# Minibinder variants against an odorant binding protein from Ditrysia

Target sequence: MTEEELKAEFTKHVMKCLKTNPVEMAELTNLQKLIVPQRNDVKCLLACAYKSEGLMTQDGLYNLEHAYKVAELTKNGDEKRLENGKKMSDLCSEVNKQKVSDGEKGCERAGLMFKCGVENAPKFGFKL

Starting binder sequence: MSVDVEKMTLLERAALLRKHGTPTMREIAADVKEIYAKLGGKGDTANEEEAPPDTRFLLIALRDLLEMLNRQQ

In silico complex, binder last:
Amino acid sequence: MTEEELKAEFTKHVMKCLKTNPVEMAELTNLQKLIVPQRNDVKCLLACAYKSEGLMTQDGLYNLEHAYKVAELTKNGDEKRLENGKKMSDLCSEVNKQKVSDGEKGCERAGLMFKCGVENAPKFGFKL
Amino acid sequence: MSVDVEKMTLLERAALLRKHGTPTMREIAADVKEIYAKLGGKGDTANEEEAPPDTRFLLIALRDLLEMLNRQQ
């Protein structure tokens, strides 16, 4: 699975989630530009998409087990790439330790997860 | 496939993805068409810069998928 295919899979989940989590379409353009969202409605859209894809548990937590499965799927025969994917996943799982005010909704934590991905993916050799 | 996506309307882009796209691309195209219909759109323009913001995002999303599909030739 390529990074482009992974992005398309996530886009599929975002499109499904728009039915229950509508946002202004300009906010979706900002997400495509990797701008960390400030609005709660955009964070809740991300939480829905992360839960649908499996990177967030139904309890609103970063799902490290799923992140490891994604790293395996995207290594493409490159064990260094797998190692880097797991390292990034371990780093971003630290969002589970941060206090959030919305519990299992996961909107605040989804924003932290998106921010962690944007800030760290290039450092581990991944293109968003 | 050789396609000039910038000259295609939203509905033309969605139809091409439905016909030739991966299962994921076809699901995205279907959902985009549903969202576009709710906005009252008819797919009457391909100009991404002059499209309303709601339509512009949808046009760009489908263009990205078609470019991905073209690279797989």

All structures and binding outcomes here were computed, and none has been checked by experiment.

1. The predicted affinity conferred by changing threonine 24 to lysine and glutamate 34 to tryptophan trailed far behind that of the starting binder, which served as the template (the best design so far). Binder Thr24, in helix 2, had rested against target Ala8, Glu9 and Lys12 and hydrogen-bonded to Glu9, while binder Glu34 had formed a salt bridge with target Lys19. The candidate could not be placed reliably on the target. Lost polar contacts or repulsion from target Lys12 may have contributed, but the two replacements were not separated.

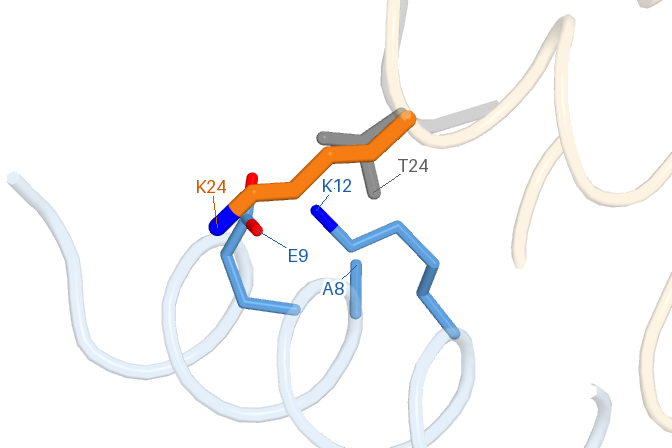
Threonine 24 to lysine, overlaid on the template's pose, with the old side chain in gray, the new one in orange, and target Ala8, Glu9 and Lys12 in blue. Dashes in these pictures mark polar contacts in a single prediction; the description keeps to bonds found in a majority of the models.

2. When threonine 24 was changed to methionine and leucine 65 to isoleucine, predicted affinity fell. Binder Leu65, in helix 3, had only grazed target Ala8, and the candidate's own pose was uncertain. Methionine lacks the hydroxyl with which threonine can bond to target Glu9, a plausible cost, although Ile65 may have shared the blame.

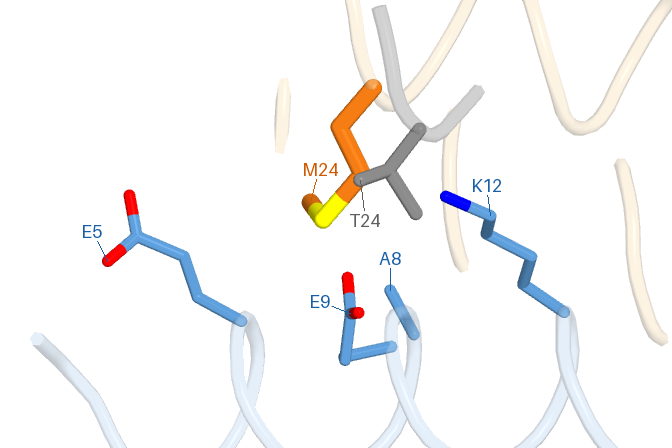
Threonine 24 to methionine, with target Glu5, Ala8, Glu9 and Lys12.

3. Carrying threonine 24 to tryptophan alone, the binder was expected to attach far less firmly. No dependable complex emerged. The large indole probably fitted poorly where the small, polar threonine had met the target helix at Ala8, Glu9 and Lys12.

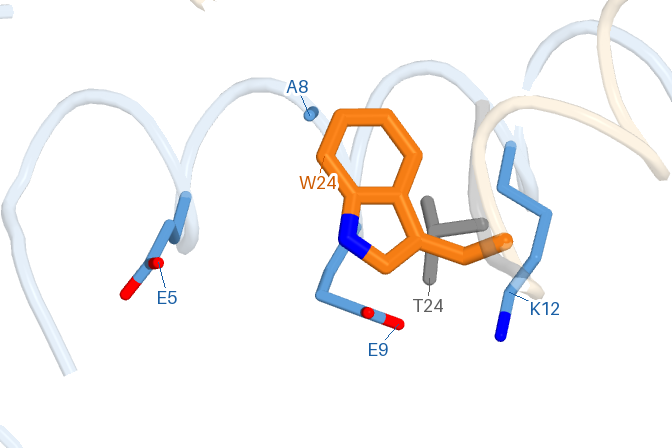
Threonine 24 to tryptophan, overlaid on the template's pose beside target Glu5, Ala8, Glu9 and Lys12.

4. The modelled affinity after changing phenylalanine 57 to valine and leucine 65 to phenylalanine was far below the template's. Binder Phe57, in helix 3, had lain against target Met15, Leu28 and Gln32, a largely nonpolar patch. The new contacts could not be established. Valine may have suited that patch poorly, or the ring at position 65 may have crowded target Ala8.

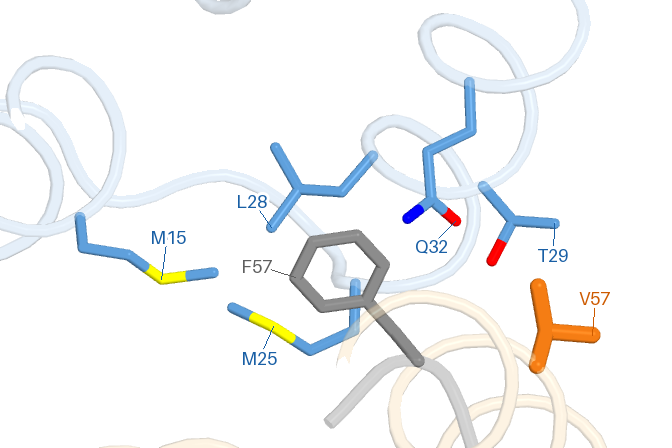
Phenylalanine 57 to valine, overlaid on the template's pose near target Met15, Met25, Leu28 and Gln32.

5. When leucine 65 was changed to tyrosine, computed affinity dropped sharply. Leucine had made only glancing contact with target Ala8, yet its replacement left no trustworthy pose. This suggested that there was little room for an aromatic ring, which would also fit candidate 4.

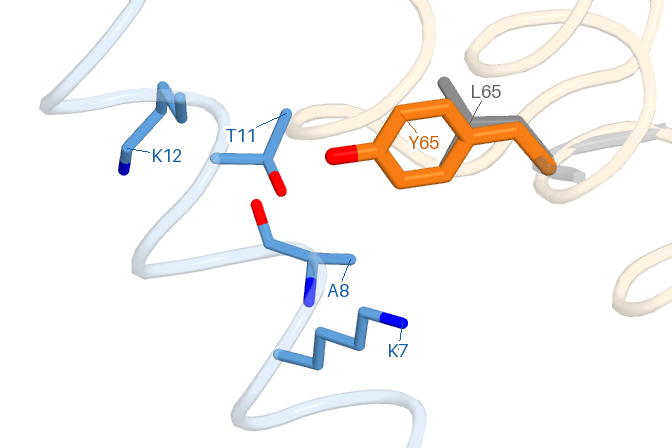
Leucine 65 to tyrosine, overlaid on the template's pose near target Lys7, Ala8, Thr11 and Lys12.

6. With aspartate 54 changed to leucine, the binder was predicted to attach less firmly. Binder Asp54 sat in a loop against target Met25, and leucine's placement was unresolved. A nonpolar side chain might seem a natural partner for methionine, but aspartate often stabilizes turns and helix starts, and it may have helped shape the approach to helix 3.

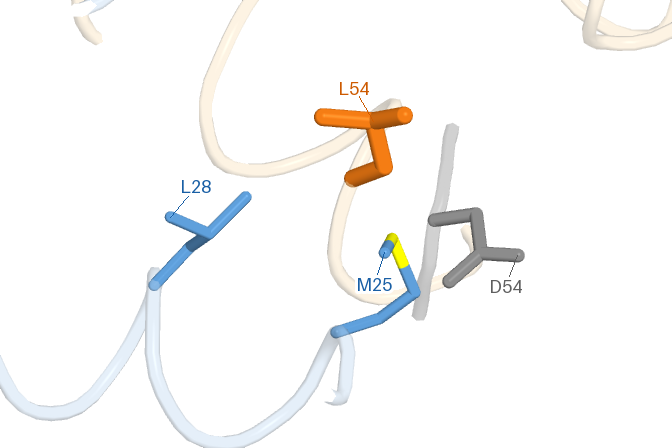
Aspartate 54 to leucine, with target Met25 and Leu28.

7. The predicted affinity conferred by glutamate 27 to aspartate fell far short of the template's. Binder Glu27, in helix 2, had leaned on target Lys12 and formed a salt bridge with target Lys16. The candidate had no convincing bound arrangement. Aspartate keeps the charge but is one methylene shorter and less favorable in helices, so reach or helix stability probably mattered.

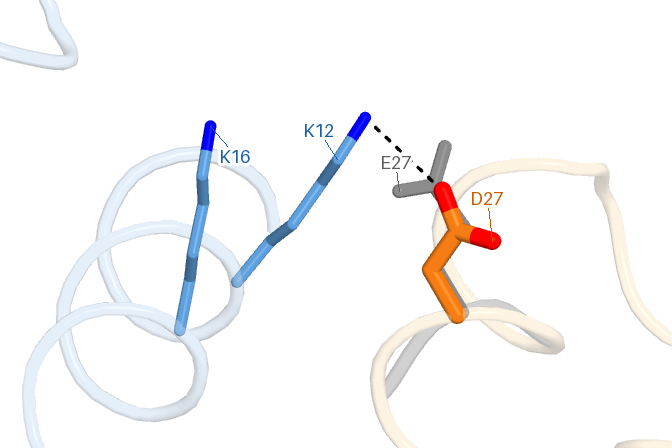
Glutamate 27 to aspartate, with target Lys12 and Lys16.

8. When leucine 69 was changed to tryptophan, predicted affinity rose greatly, and this candidate became the template. Neither side chain at this helix 3 position touched the target consistently, so direct contacts did not explain the gain.

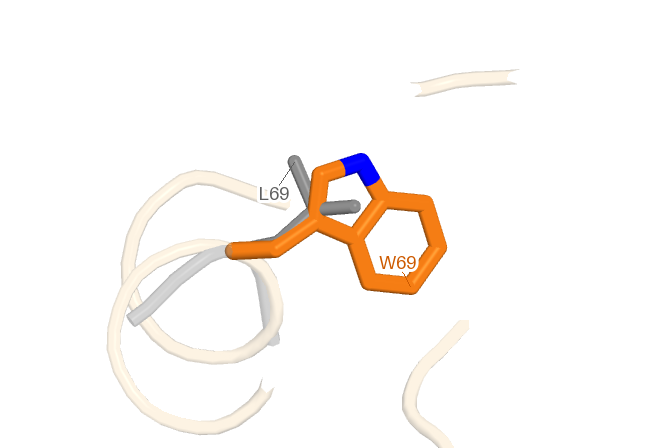
Leucine 69 to tryptophan, with no target residue close enough to be drawn.

9. Carrying phenylalanine 57 to isoleucine and leucine 58 to isoleucine, the binder was expected to hold far less firmly than the Trp69 template. There, binder Phe57 had covered target Met15, Met25, Leu28 and Gln32, and binder Leu58 had also met Met25. No reliable pose was obtained. Two adjacent side chains branching close to the backbone may have disturbed this part of helix 3 or its fit to the patch.

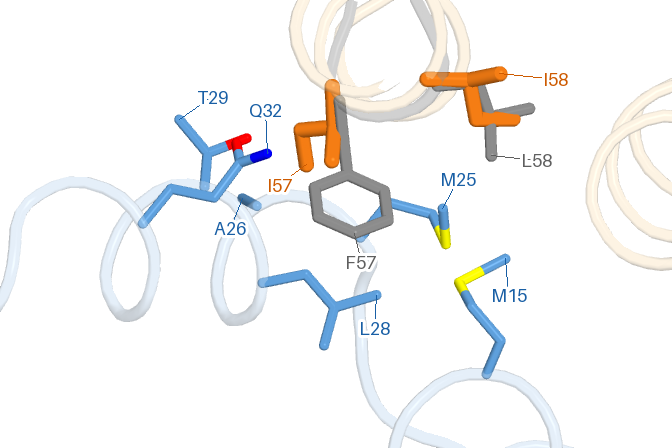
Phenylalanine 57 and leucine 58 each changed to isoleucine, overlaid on the template's pose near target Met15, Met25, Leu28 and Gln32.

10. The computed affinity after changing threonine 24 to aspartate and isoleucine 28 to glutamate lagged far behind the template's. Binder Thr24 had hydrogen-bonded to target Glu9, and binder Ile28, a turn along helix 2, had nestled against target Thr11 and Lys12. The candidate's contacts remained uncertain. Aspartate could have repelled target Glu9, and glutamate would have put a charge where nonpolar packing had been.

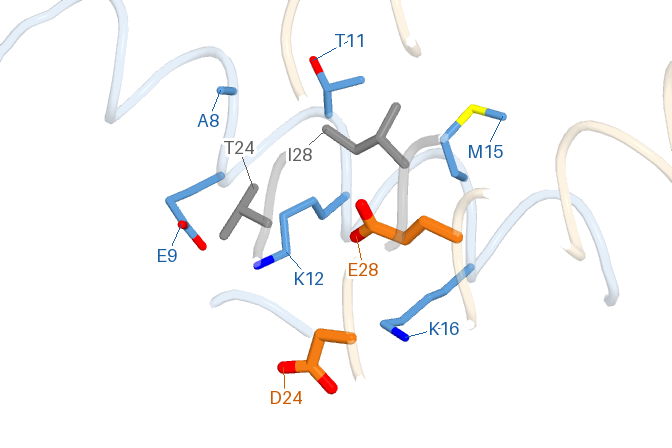
Threonine 24 to aspartate and isoleucine 28 to glutamate, with target Ala8, Glu9, Thr11 and Lys12.

11. When alanine 61 was changed to isoleucine, modelled affinity held about level, and the template was kept. Binder Ala61, in helix 3, had just brushed target Gln32, whereas isoleucine reached target Thr11. The larger side chain was accommodated, but its new contact brought no clear benefit.

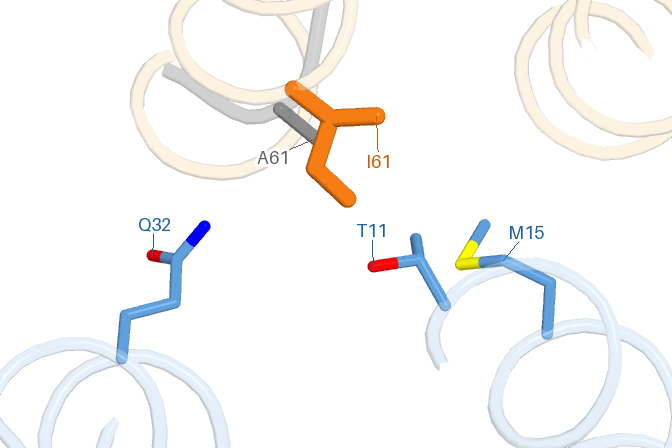
Alanine 61 to isoleucine, with target Thr11, Met15 and Gln32.

12. With methionine 1 changed to valine, the binder was predicted to attach far less firmly. Neither residue, in the binder's N-terminal loop, made lasting contact with the target, leaving the loss unexplained.

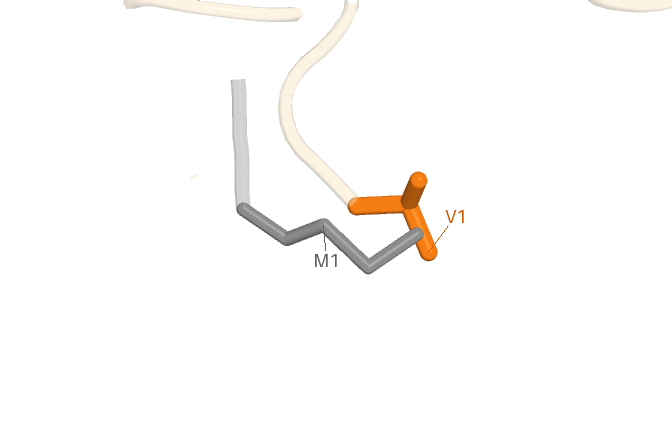
Methionine 1 to valine, with no target residue near enough to appear.

13. The predicted affinity conferred by threonine 24 to phenylalanine and glutamine 72 to isoleucine trailed the template's by a wide margin. Binder Thr24 had hydrogen-bonded to target Glu9, and binder Gln72, in helix 3, to target Glu5. Neither new side chain could supply such a bond, and the complex was poorly defined. The result echoed the bulky ring in candidate 3, although Ile72 may also have contributed.

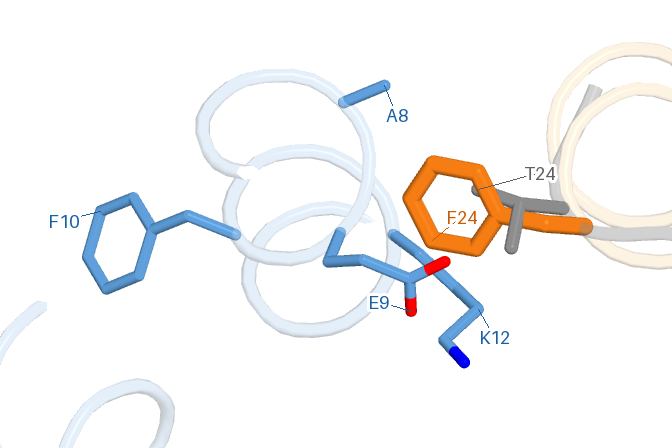
Threonine 24 to phenylalanine, overlaid on the template's pose beside target Ala8, Glu9, Phe10 and Lys12.

14. When phenylalanine 57 was changed to proline and alanine 61 to isoleucine, computed affinity climbed steeply, and both replacements joined Trp69 in the template. Binder Pro57 kept phenylalanine's contacts with target Met25 and Leu28 and made a backbone hydrogen bond to target Gln32. It no longer touched target Met15, which binder Ile61 now reached along with target Thr11. Because Ile61 alone had been neutral, the compact proline may have made room for it against Met15. Proline was never tried alone, so the gain belonged to the pair.

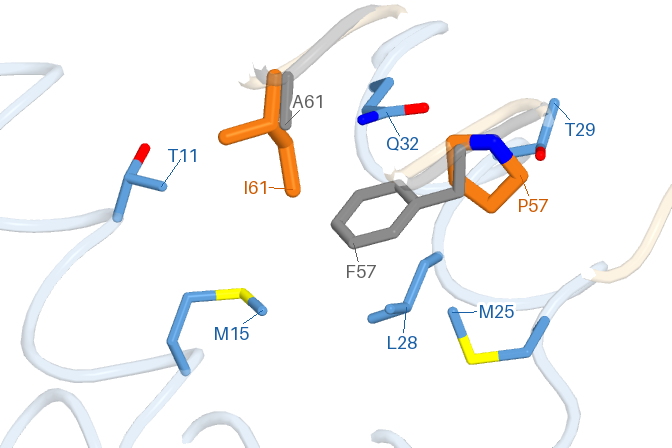
Phenylalanine 57 to proline and alanine 61 to isoleucine, with target Thr11, Met15, Met25, Leu28 and Gln32.

15. Carrying arginine 71 to alanine, the binder was expected to attach about as firmly as the new template, which was retained. The salt bridge from this helix 3 position to target Glu4 disappeared. Elsewhere, binder Asp31 and Glu34 lost their bridges to target Lys19 and binder Ile61 left target Met15, while Asp31 gained packing against target Lys16. The contacts did not readily explain the level result, though exposed salt bridges often contribute little net stability.

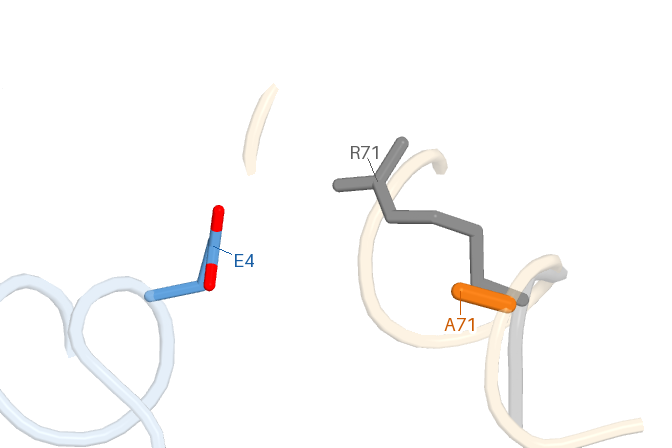
Arginine 71 to alanine, with target Glu4.

16. The modelled affinity after changing leucine 39 to alanine and aspartate 54 to histidine roughly equalled the template's, and neither replacement was kept. Binder position 39, in helix 2, had no persistent target contact before or after. Histidine lay against target Met25 as aspartate had. Set beside candidate 6, made on an earlier template, this hinted that the loop preferred a polar residue without needing a negative charge.

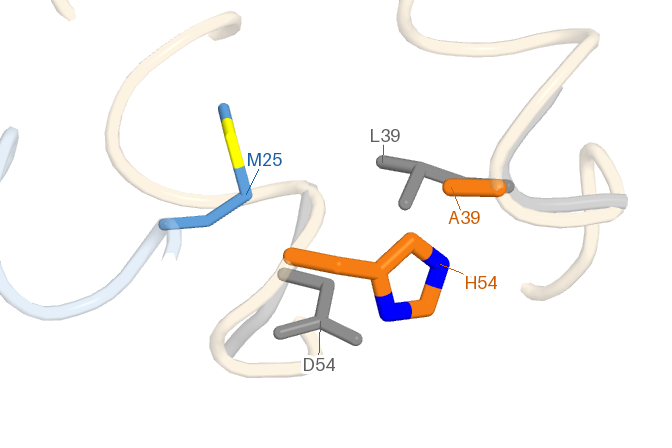
Leucine 39 to alanine and aspartate 54 to histidine, with target Met25.

17. When leucine 58 was changed to isoleucine, predicted affinity stayed about the same, and the template stood. Packing against target Met25 thinned to a light touch at no evident cost. This pointed toward Ile57 as the main problem in candidate 9, although the templates differed.

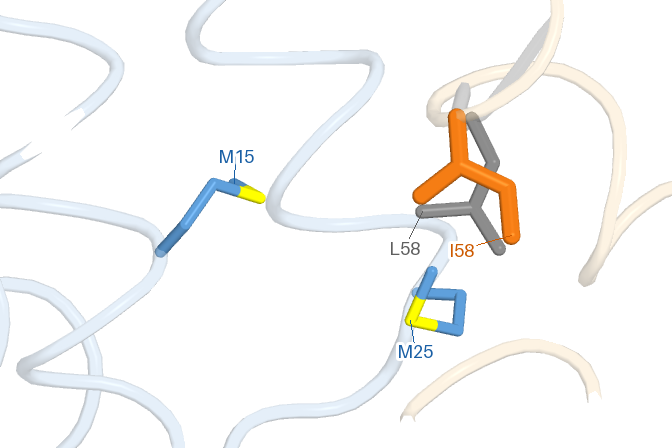
Leucine 58 to isoleucine, with target Met15 and Met25.

The best design overall was candidate 14, which combined leucine 69 to tryptophan, phenylalanine 57 to proline and alanine 61 to isoleucine. Its interface was modelled with confidence, and it was predicted to bind far better than the starting binder.

Final binder sequence: MSVDVEKMTLLERAALLRKHGTPTMREIAADVKEIYAKLGGKGDTANEEEAPPDTRPLLIILRDLLEMWNRQQ

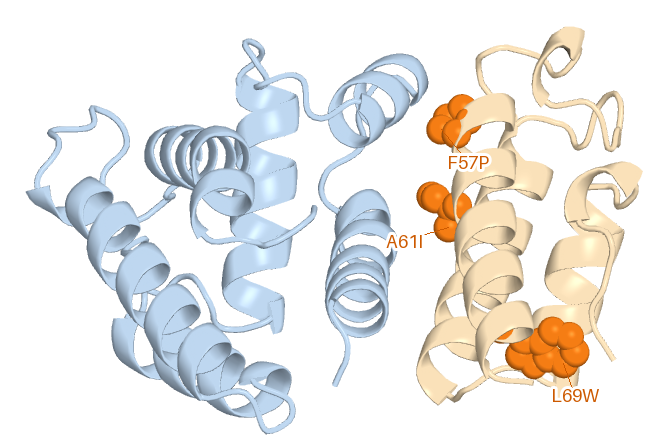
The whole final complex, with the target in pale blue, the binder in pale orange, and side chains that differ from the start as orange spheres.

On binder helix 2, the predictions favored a small hydrogen-bonding threonine at 24 for target Glu9, a full-length glutamate at 27 for target Lys12 and Lys16, and a nonpolar isoleucine at 28 against target Thr11 and Lys12. Binder Asp31 and Glu34 added negative charge opposite target Lys16 and Lys19.

Over target Thr11, Met15, Met25 and Leu28, the predictions favored compact Pro57 paired with nonpolar Ile61. Binder Ile35, Leu58 and a polar residue at 54 also met target Met25, and binder Ile60 met target Gln32. Binder Met68 and Gln72 engaged the target around Glu4 and Glu5, where binder Arg71 appeared dispensable. Binder Trp69 and Met1 were preferred despite having no steady target contact.

The predictions disfavored a bulky side chain at binder position 24, a shorter acid at 27, leucine at 54 and an aromatic ring at 65. Charges at 24 or 28 and valine or isoleucine at 57 also looked unfavorable, though that evidence came only from paired replacements.